Scientist: The target is Toxin CcdB, with this sequence: MAQFDVYRLAGGQLVVDLQTDLIGIDASRVVAPLREAGRYAAFPGLTPQVEVDGTAWIVRVQELAAVPGTALRDKVTSLEAERDALKRALDILIDGL

The starting minibinder is: SRSEVLDEFAEVIASEEGFRKFMKIMFKAALFRGGSGELIMAALKVLRNAPKYSREERIKIARELAARMPDEAFEELARRYREYVKRISQ

Here is the predicted structure of the unmutated complex.
Amino acid sequence: MAQFDVYRLAGGQLVVDLQTDLIGIDASRVVAPLREAGRYAAFPGLTPQVEVDGTAWIVRVQELAAVPGTALRDKVTSLEAERDALKRALDILIDGL
Amino acid sequence: SRSEVLDEFAEVIASEEGFRKFMKIMFKAALFRGGSGELIMAALKVLRNAPKYSREERIKIARELAARMPDEAFEELARRYREYVKRISQ
């Protein structure tokens, strides 16, 4: 389990893990949902577009949620290559509050 | 100590602007240096409701949430908040 890994949840939803991987797998993890590009409102910088298995998704960083670490078992891919865009989106979210 | 840091900055934390800054730094420190998902989401919820708190509530919330941070994350928060306080006092 590493920061920026993408998981499929039991209900089929894709999420990206946004937390540093420093402490035990029992802890809750903060994730953001991936939504199919074009189906959901996109906001410049806040919802970066990524590709997962050839399909375009947006990461809706404003929809952060905590999930049990035990829900993050089905790793699909890593978005480490997108780390700068994801960190920028987090900055945009926080700076707006 | 954690208590000493919070006491040092209590007057700034009691202000809405100082409280928002404290909670923003806490959110990032918990996310990037370590913290539970519950702590991170609590910090976010507090930020979204920041105008609702009295001065006494801001100090109490700051102490309660900071007590839940791992040491490394708290040290990052304290370092960055001290920089902030120094900047606004110039």
């Amino acid at each position: 389990m590493a920061q920026f890994d993408v998981y499929r949840l039991a209900g089929g939803q894709l999420v990206v893990d946004l937390q540093t991987d420093l402490i035990g797998i029992d802890a809750s993890r903060v994730v953001a949902p991936l939504r199919e590009a074009g189906r959901y409102a996109a906001f410049p910088g806040l919802t970066p577009q990524v590709e997962v298995d050839g399909t375009a998704w947006i990461v809706r960083v404003q929809e952060l949620a905590a999930v049990p670490g035990t829900a993050l078992r089905d790793k699909v891919t890593s978005l480490e290559a997108e780390r700068d865009a994801l960190k920028r989106a987090l900055d945009i979210l926080i700076d707006g509050l | 100590s954690r208590s000493e840091v919070l006491d040092e900055f209590a007057e700034v934390i009691a202000s809405e602007e100082g409280f928002r800054k404290f909670m923003k730094i806490m959110f990032k420190a918990a996310l990037f240096r370590g913290g539970s998902g519950e702590l991170i989401m609590a910090a976010l919820k507090v930020l979204r409701n920041a105008p609702k708190y009295s001065r006494e509530e801001r100090i109490k919330i700051a102490r309660e949430l900071a007590a839940r941070m791992p040491d490394e994350a708290f040290e990052e928060l304290a370092r960055r908040y001290r920089e902030y306080v120094k900047r606004i006092s110039q």

Colleague: All structures and binding effects here are computed predictions, with no experimental measurement behind them.

Scientist: What happens with G37P and R48E in the binder's third helix?

Colleague: Predicted affinity is far lower, so the starting design remains the reference. G37 only grazes target Q19, S28, V30 and A66, whereas proline rests against S28. E48 keeps a faint contact with target L97 but not Q62. Binder K24 and E38 lose their hydrogen bonds to the target, and binder P70 leaves target I23. The rigid proline or the reversed charge could be shifting the fit.

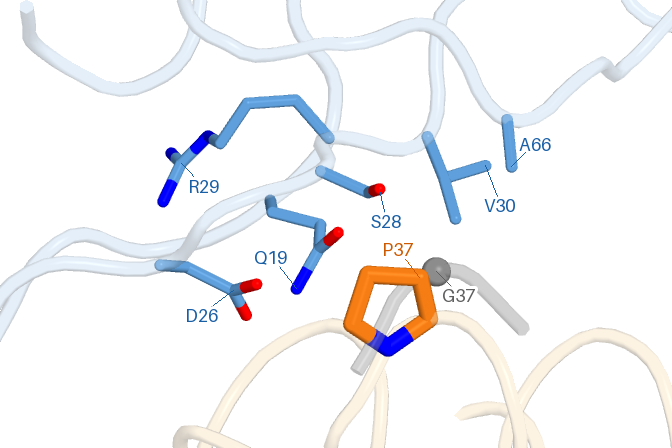
G37P near target Q19, S28, V30 and A66, with the old side chain gray, the new one orange and target residues blue. Each close-up shows one of several predicted models, with close polar atoms joined by dashes; some don't hold up in repeat predictions, and the text doesn't count them.

Scientist: And K24M, in the second helix?

Colleague: That design is a poorer predicted binder. Lysine lies against target I94 and hydrogen-bonds to the backbone of target L97. Methionine preserves the packing but cannot donate that bond. Although binder L44 gains contact with target L64, the lysine's charged tip seems to be worth more.

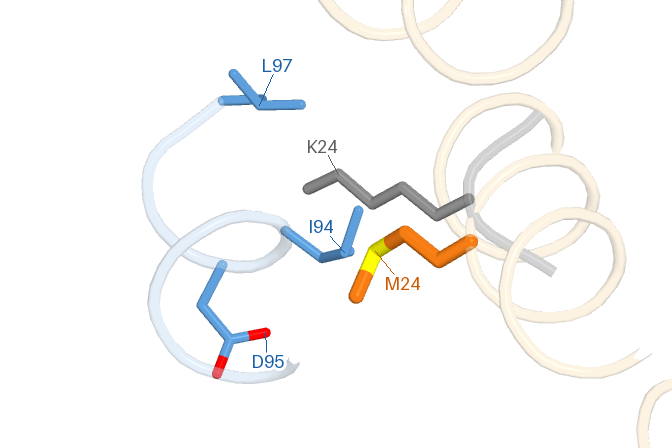
K24M beside target I94, D95 and L97.

Scientist: What about F27Y with L31I, further along that helix?

Colleague: The pair is predicted to be strongly deleterious. In the reference, binder F27 meets target L64 and I94, while binder L31 nestles among target L18, Q19 and L90 and shares a backbone hydrogen bond with T20. The variant cannot be placed reliably, so its contacts are unknown. An added hydroxyl or a branch nearer the backbone might fit this largely nonpolar surface badly.

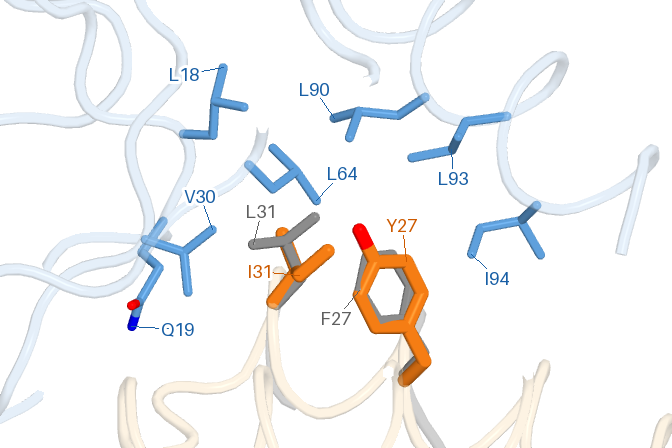
F27Y and L31I laid onto the earlier design's pose, near target L18, Q19, L64, L90 and I94.

Scientist: How does L47E fare, in the third helix?

Colleague: It is inferior by the score. Leucine sits against target L97, but glutamate only brushes target I94, and binder K24 loses its bond to L97. New polar contacts appear, including a salt bridge from binder K28 to target D95, yet they apparently do not make up for putting a charge in place of hydrophobic packing.

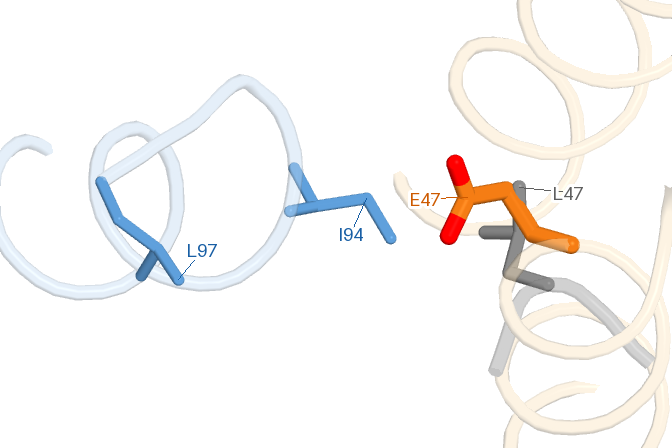
L47E beside target I94 and L97.

Scientist: Suppose L31N is combined with the loop replacement S36H?

Colleague: This is a much poorer predicted binder. No trustworthy arrangement of the complex emerges. Binder S36 has only a glancing contact with target Q19, whereas L31 fits against target L18, Q19 and L90. Making that leucine polar is a plausible cause, though the bulkier histidine may contribute.

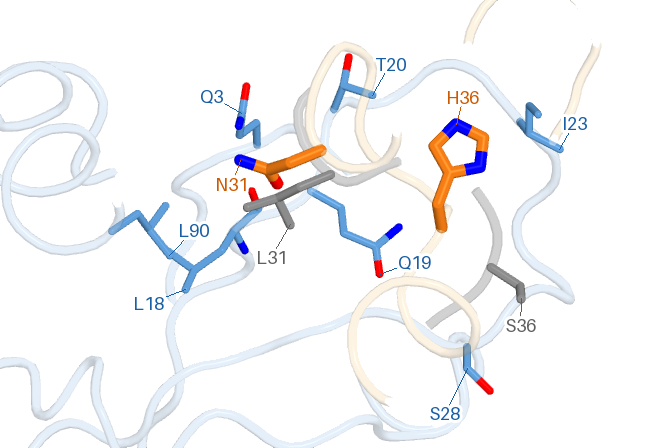
L31N and S36H laid onto the earlier design's pose, near target L18, Q19, T20 and L90.

Scientist: What does F27L do on its own?

Colleague: It is predicted to be neutral, and the reference stays. Leucine still reaches target I94 but not L64, and binder L31 loses its packing. Meanwhile, binder K24 and K28 gain contacts with target D95, which may compensate. An aromatic ring at 27 therefore appears dispensable.

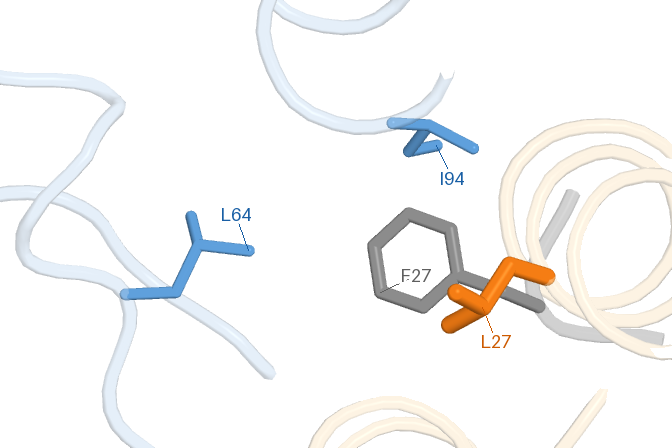
F27L beside target L64 and I94.

Scientist: And F27Y paired with E38L, in the third helix?

Colleague: Predicted affinity is much lower. The binding geometry is uncertain, but leucine cannot make the side-chain hydrogen bond that E38 offers target S28. Both designs containing Y27 fare badly, suggesting that its hydroxyl is unwelcome near target L64 and I94, although neither tests it alone.

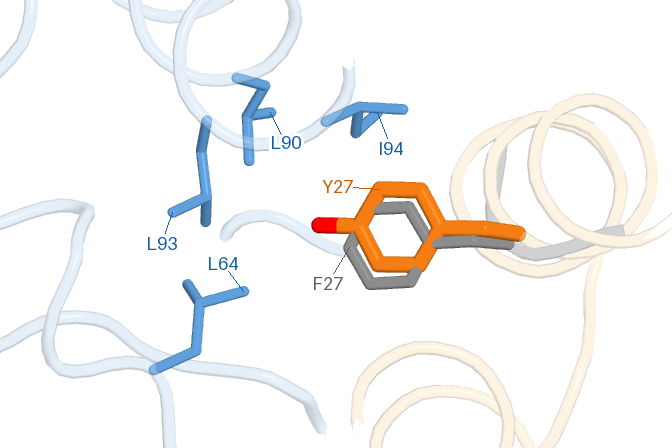
F27Y among target L64, L90, L93 and I94.

Scientist: What comes of G37A, near the start of the third helix?

Colleague: It gives a better predicted binder, which becomes the reference. Where glycine hardly reaches the target, alanine settles against target S28 and R29, and binder L44 now meets target L64. The methyl group probably fills a small gap, and alanine also favors helices. Binder E38 loses its hydrogen bond to S28, so that bond seems unnecessary.

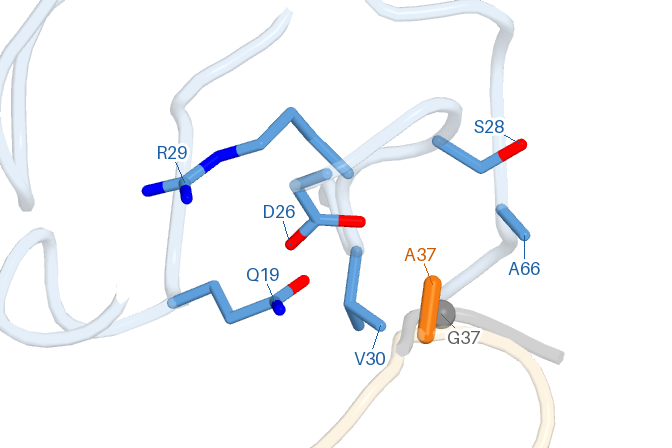
G37A near target S28, R29 and V30.

Scientist: With A37 carried forward, what about F32L and S36Q?

Colleague: Together they are predicted to be deleterious. Binder F32, in the second helix, spreads across target Q3, K87 and L90. Leucine gives up that packing and has only a backbone hydrogen bond to target T20. Q36, like serine, just skims target Q19. Binder E38 regains its bond to target S28, but the missing ring plausibly matters more.

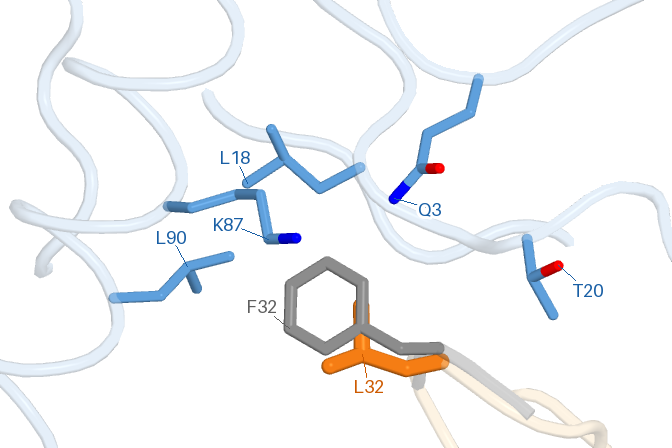
F32L near target Q3, T20, K87 and L90.

Scientist: How about F32Y with M41R?

Colleague: That design is far inferior by the score. It has no dependable placement on the target. In the reference, binder M41 in the third helix covers target V30, L64 and A65, a nonpolar patch likely to suit arginine poorly. Tyrosine also adds a hydroxyl to the ring facing target Q3, K87 and L90, so either replacement could be responsible.

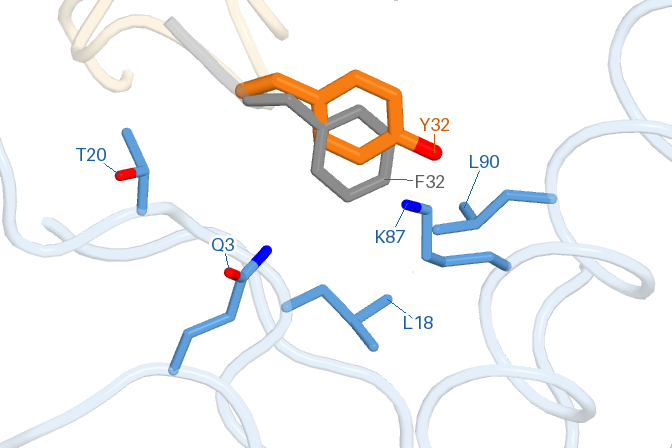
F32Y laid onto the earlier design's pose, near target Q3, K87 and L90.

Scientist: What about S15G in a loop and V46G in the third helix?

Colleague: Predicted affinity is higher, and both join the reference. Neither position consistently touches the target, before or after. Binder L44 gains packing against target L97, while binder M41 loses target A65. The third helix may settle differently, but the contacts do not really explain the gain or show which glycine matters.

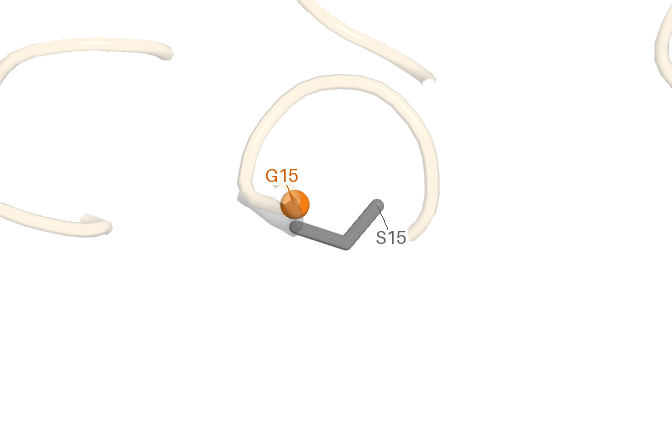
S15G, with no target residue close enough to be drawn.

Scientist: And K45E with R68K, in the third and fourth helices?

Colleague: The score is essentially unchanged, so neither is kept. One reverses a charge and the other preserves it, but the old and new residues all lack lasting target contacts, which fits a neutral result.

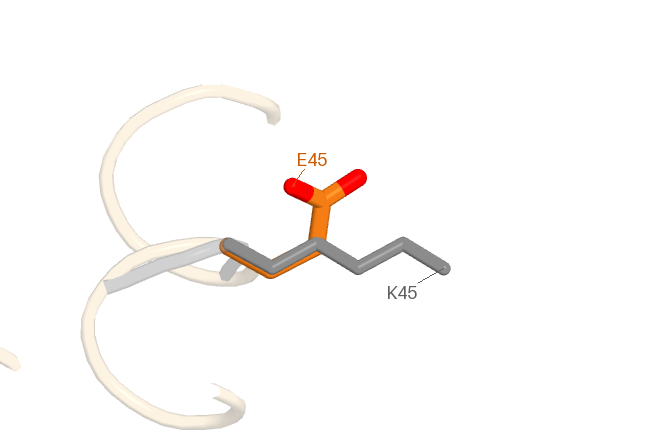
K45E, with no target residue in drawing range.

Scientist: What do F9I in the first helix and R80E in the fifth do?

Colleague: They are predicted to be neutral, and the reference holds. Both positions stay off the interface. Binder P70 picks up contact with target I23, without an evident net benefit.

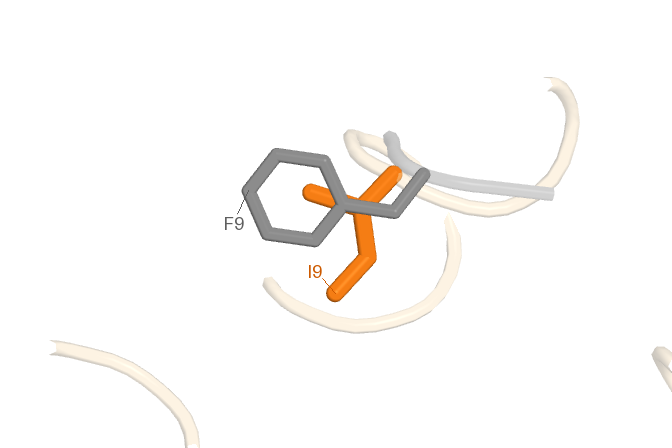
F9I, with no target residue near enough to show.

Scientist: How does K24A do alongside M41R?

Colleague: It makes a far poorer predicted binder. In the current reference, K24 lies along target I94 and forms a salt bridge with D95, while M41 covers target V30 and L64. The variant's position is unresolved, but alanine cannot form that bridge, and arginine would bring charge to a hydrophobic patch. M41R is again suspect, though never isolated.

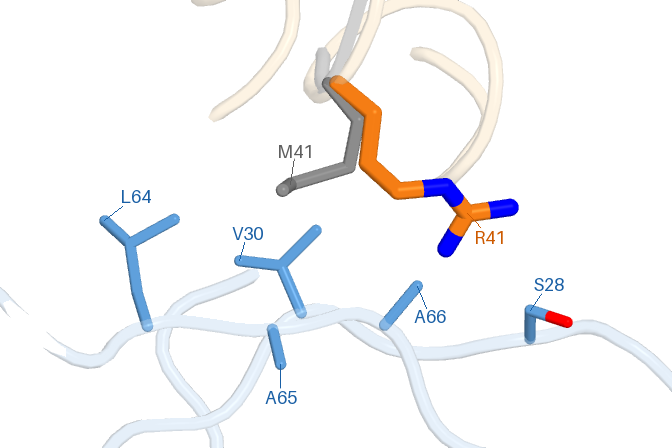
M41R laid onto the earlier design's pose, near target V30, L64 and A65.

Scientist: What if R80E comes with K21E, in the second helix?

Colleague: This pair is predicted to be beneficial, and both enter the reference. Neither site has a stable target contact in either form, so contacts offer no explanation. Two charge reversals could alter long-range electrostatics or the binder's own stability. R80E is neutral in company with F9I, which hints at K21E or the combination without settling it.

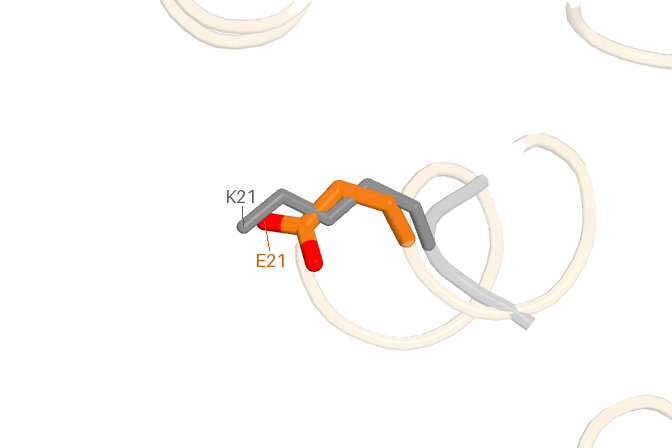
K21E, with no target residue close enough to appear.

Scientist: From there, what about F32T and R48L?

Colleague: Predicted affinity is far lower. Leucine at 48 touches target L97 as arginine does, but threonine at 32 abandons target Q3, K87 and L90 and only grazes T20. Binder K24 also loses its bridge to target D95, and binder F27 and L44 part from target L90 and L64, respectively. Removing the large ring may loosen the wider interface, though R48L could share the blame.

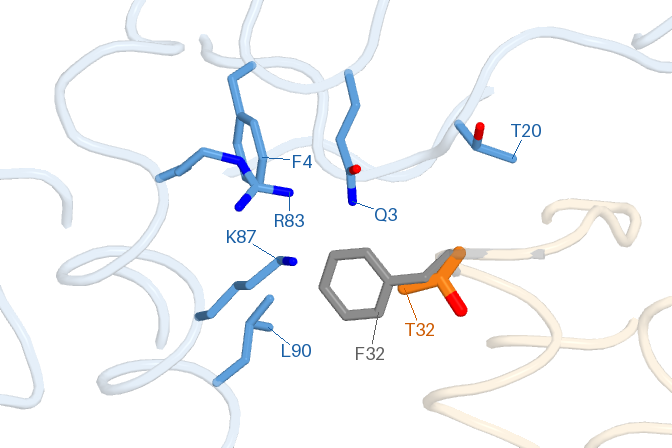
F32T near target Q3, T20, K87 and L90.

Scientist: And G35A in the loop, with I40L in the third helix?

Colleague: The design is far inferior by the score. Local contacts survive: A35 keeps the backbone hydrogen bond to target Q19, and L40 still meets target Q19 and V30. Elsewhere, binder K24 gains packing with target D95, but binder F27 and F32 both lose target L90, and binder M41 loses target L64. A less flexible loop or a differently branched side chain may displace the helices.

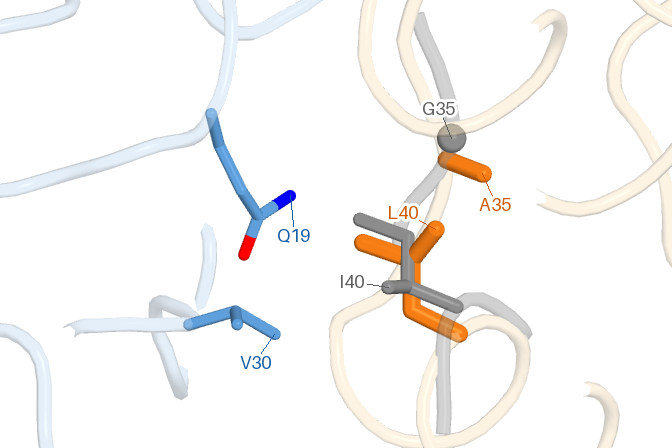
G35A and I40L beside target Q19 and V30.

Scientist: Which design is best overall?

Colleague: The one carrying S15G, K21E, G37A, V46G and R80E. It is a far better predicted binder than the start, and its interface is modelled with confidence. Its sequence is: SRSEVLDEFAEVIAGEEGFREFMKIMFKAALFRGGSAELIMAALKGLRNAPKYSREERIKIARELAARMPDEAFEELAREYREYVKRISQ

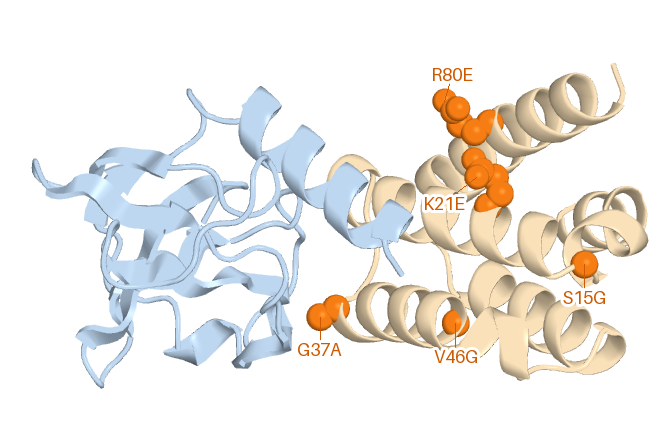
The whole final complex, with the target pale blue, the binder pale orange and side chains that differ from the start as orange spheres.

Scientist: So what does this target want from a binder?

Colleague: The predictions favor a hydrophobic face on the binder's second and third helices, edged with positive charge. Binder position 27 takes phenylalanine or leucine against target I94, L31 fits target L18, Q19 and L90, and F32 spans target Q3, K87 and L90. Nonpolar I40, M41, L44 and L47 on the binder cover target V30, L64, I94 and L97. Binder K24 and K28 lay their chains on target I94 and pair with D95 and D91, respectively. At binder position 37, alanine is preferred to glycine against target S28 and R29.

They disfavor methionine at binder position 24 and glutamate at 47. Paired replacements also argue, less firmly, against polar groups at 27, 31 or 41, smaller side chains at 32, proline at 37, and altering G35 and I40 together. Positions away from the interface can raise predicted affinity too, for reasons the contacts leave open.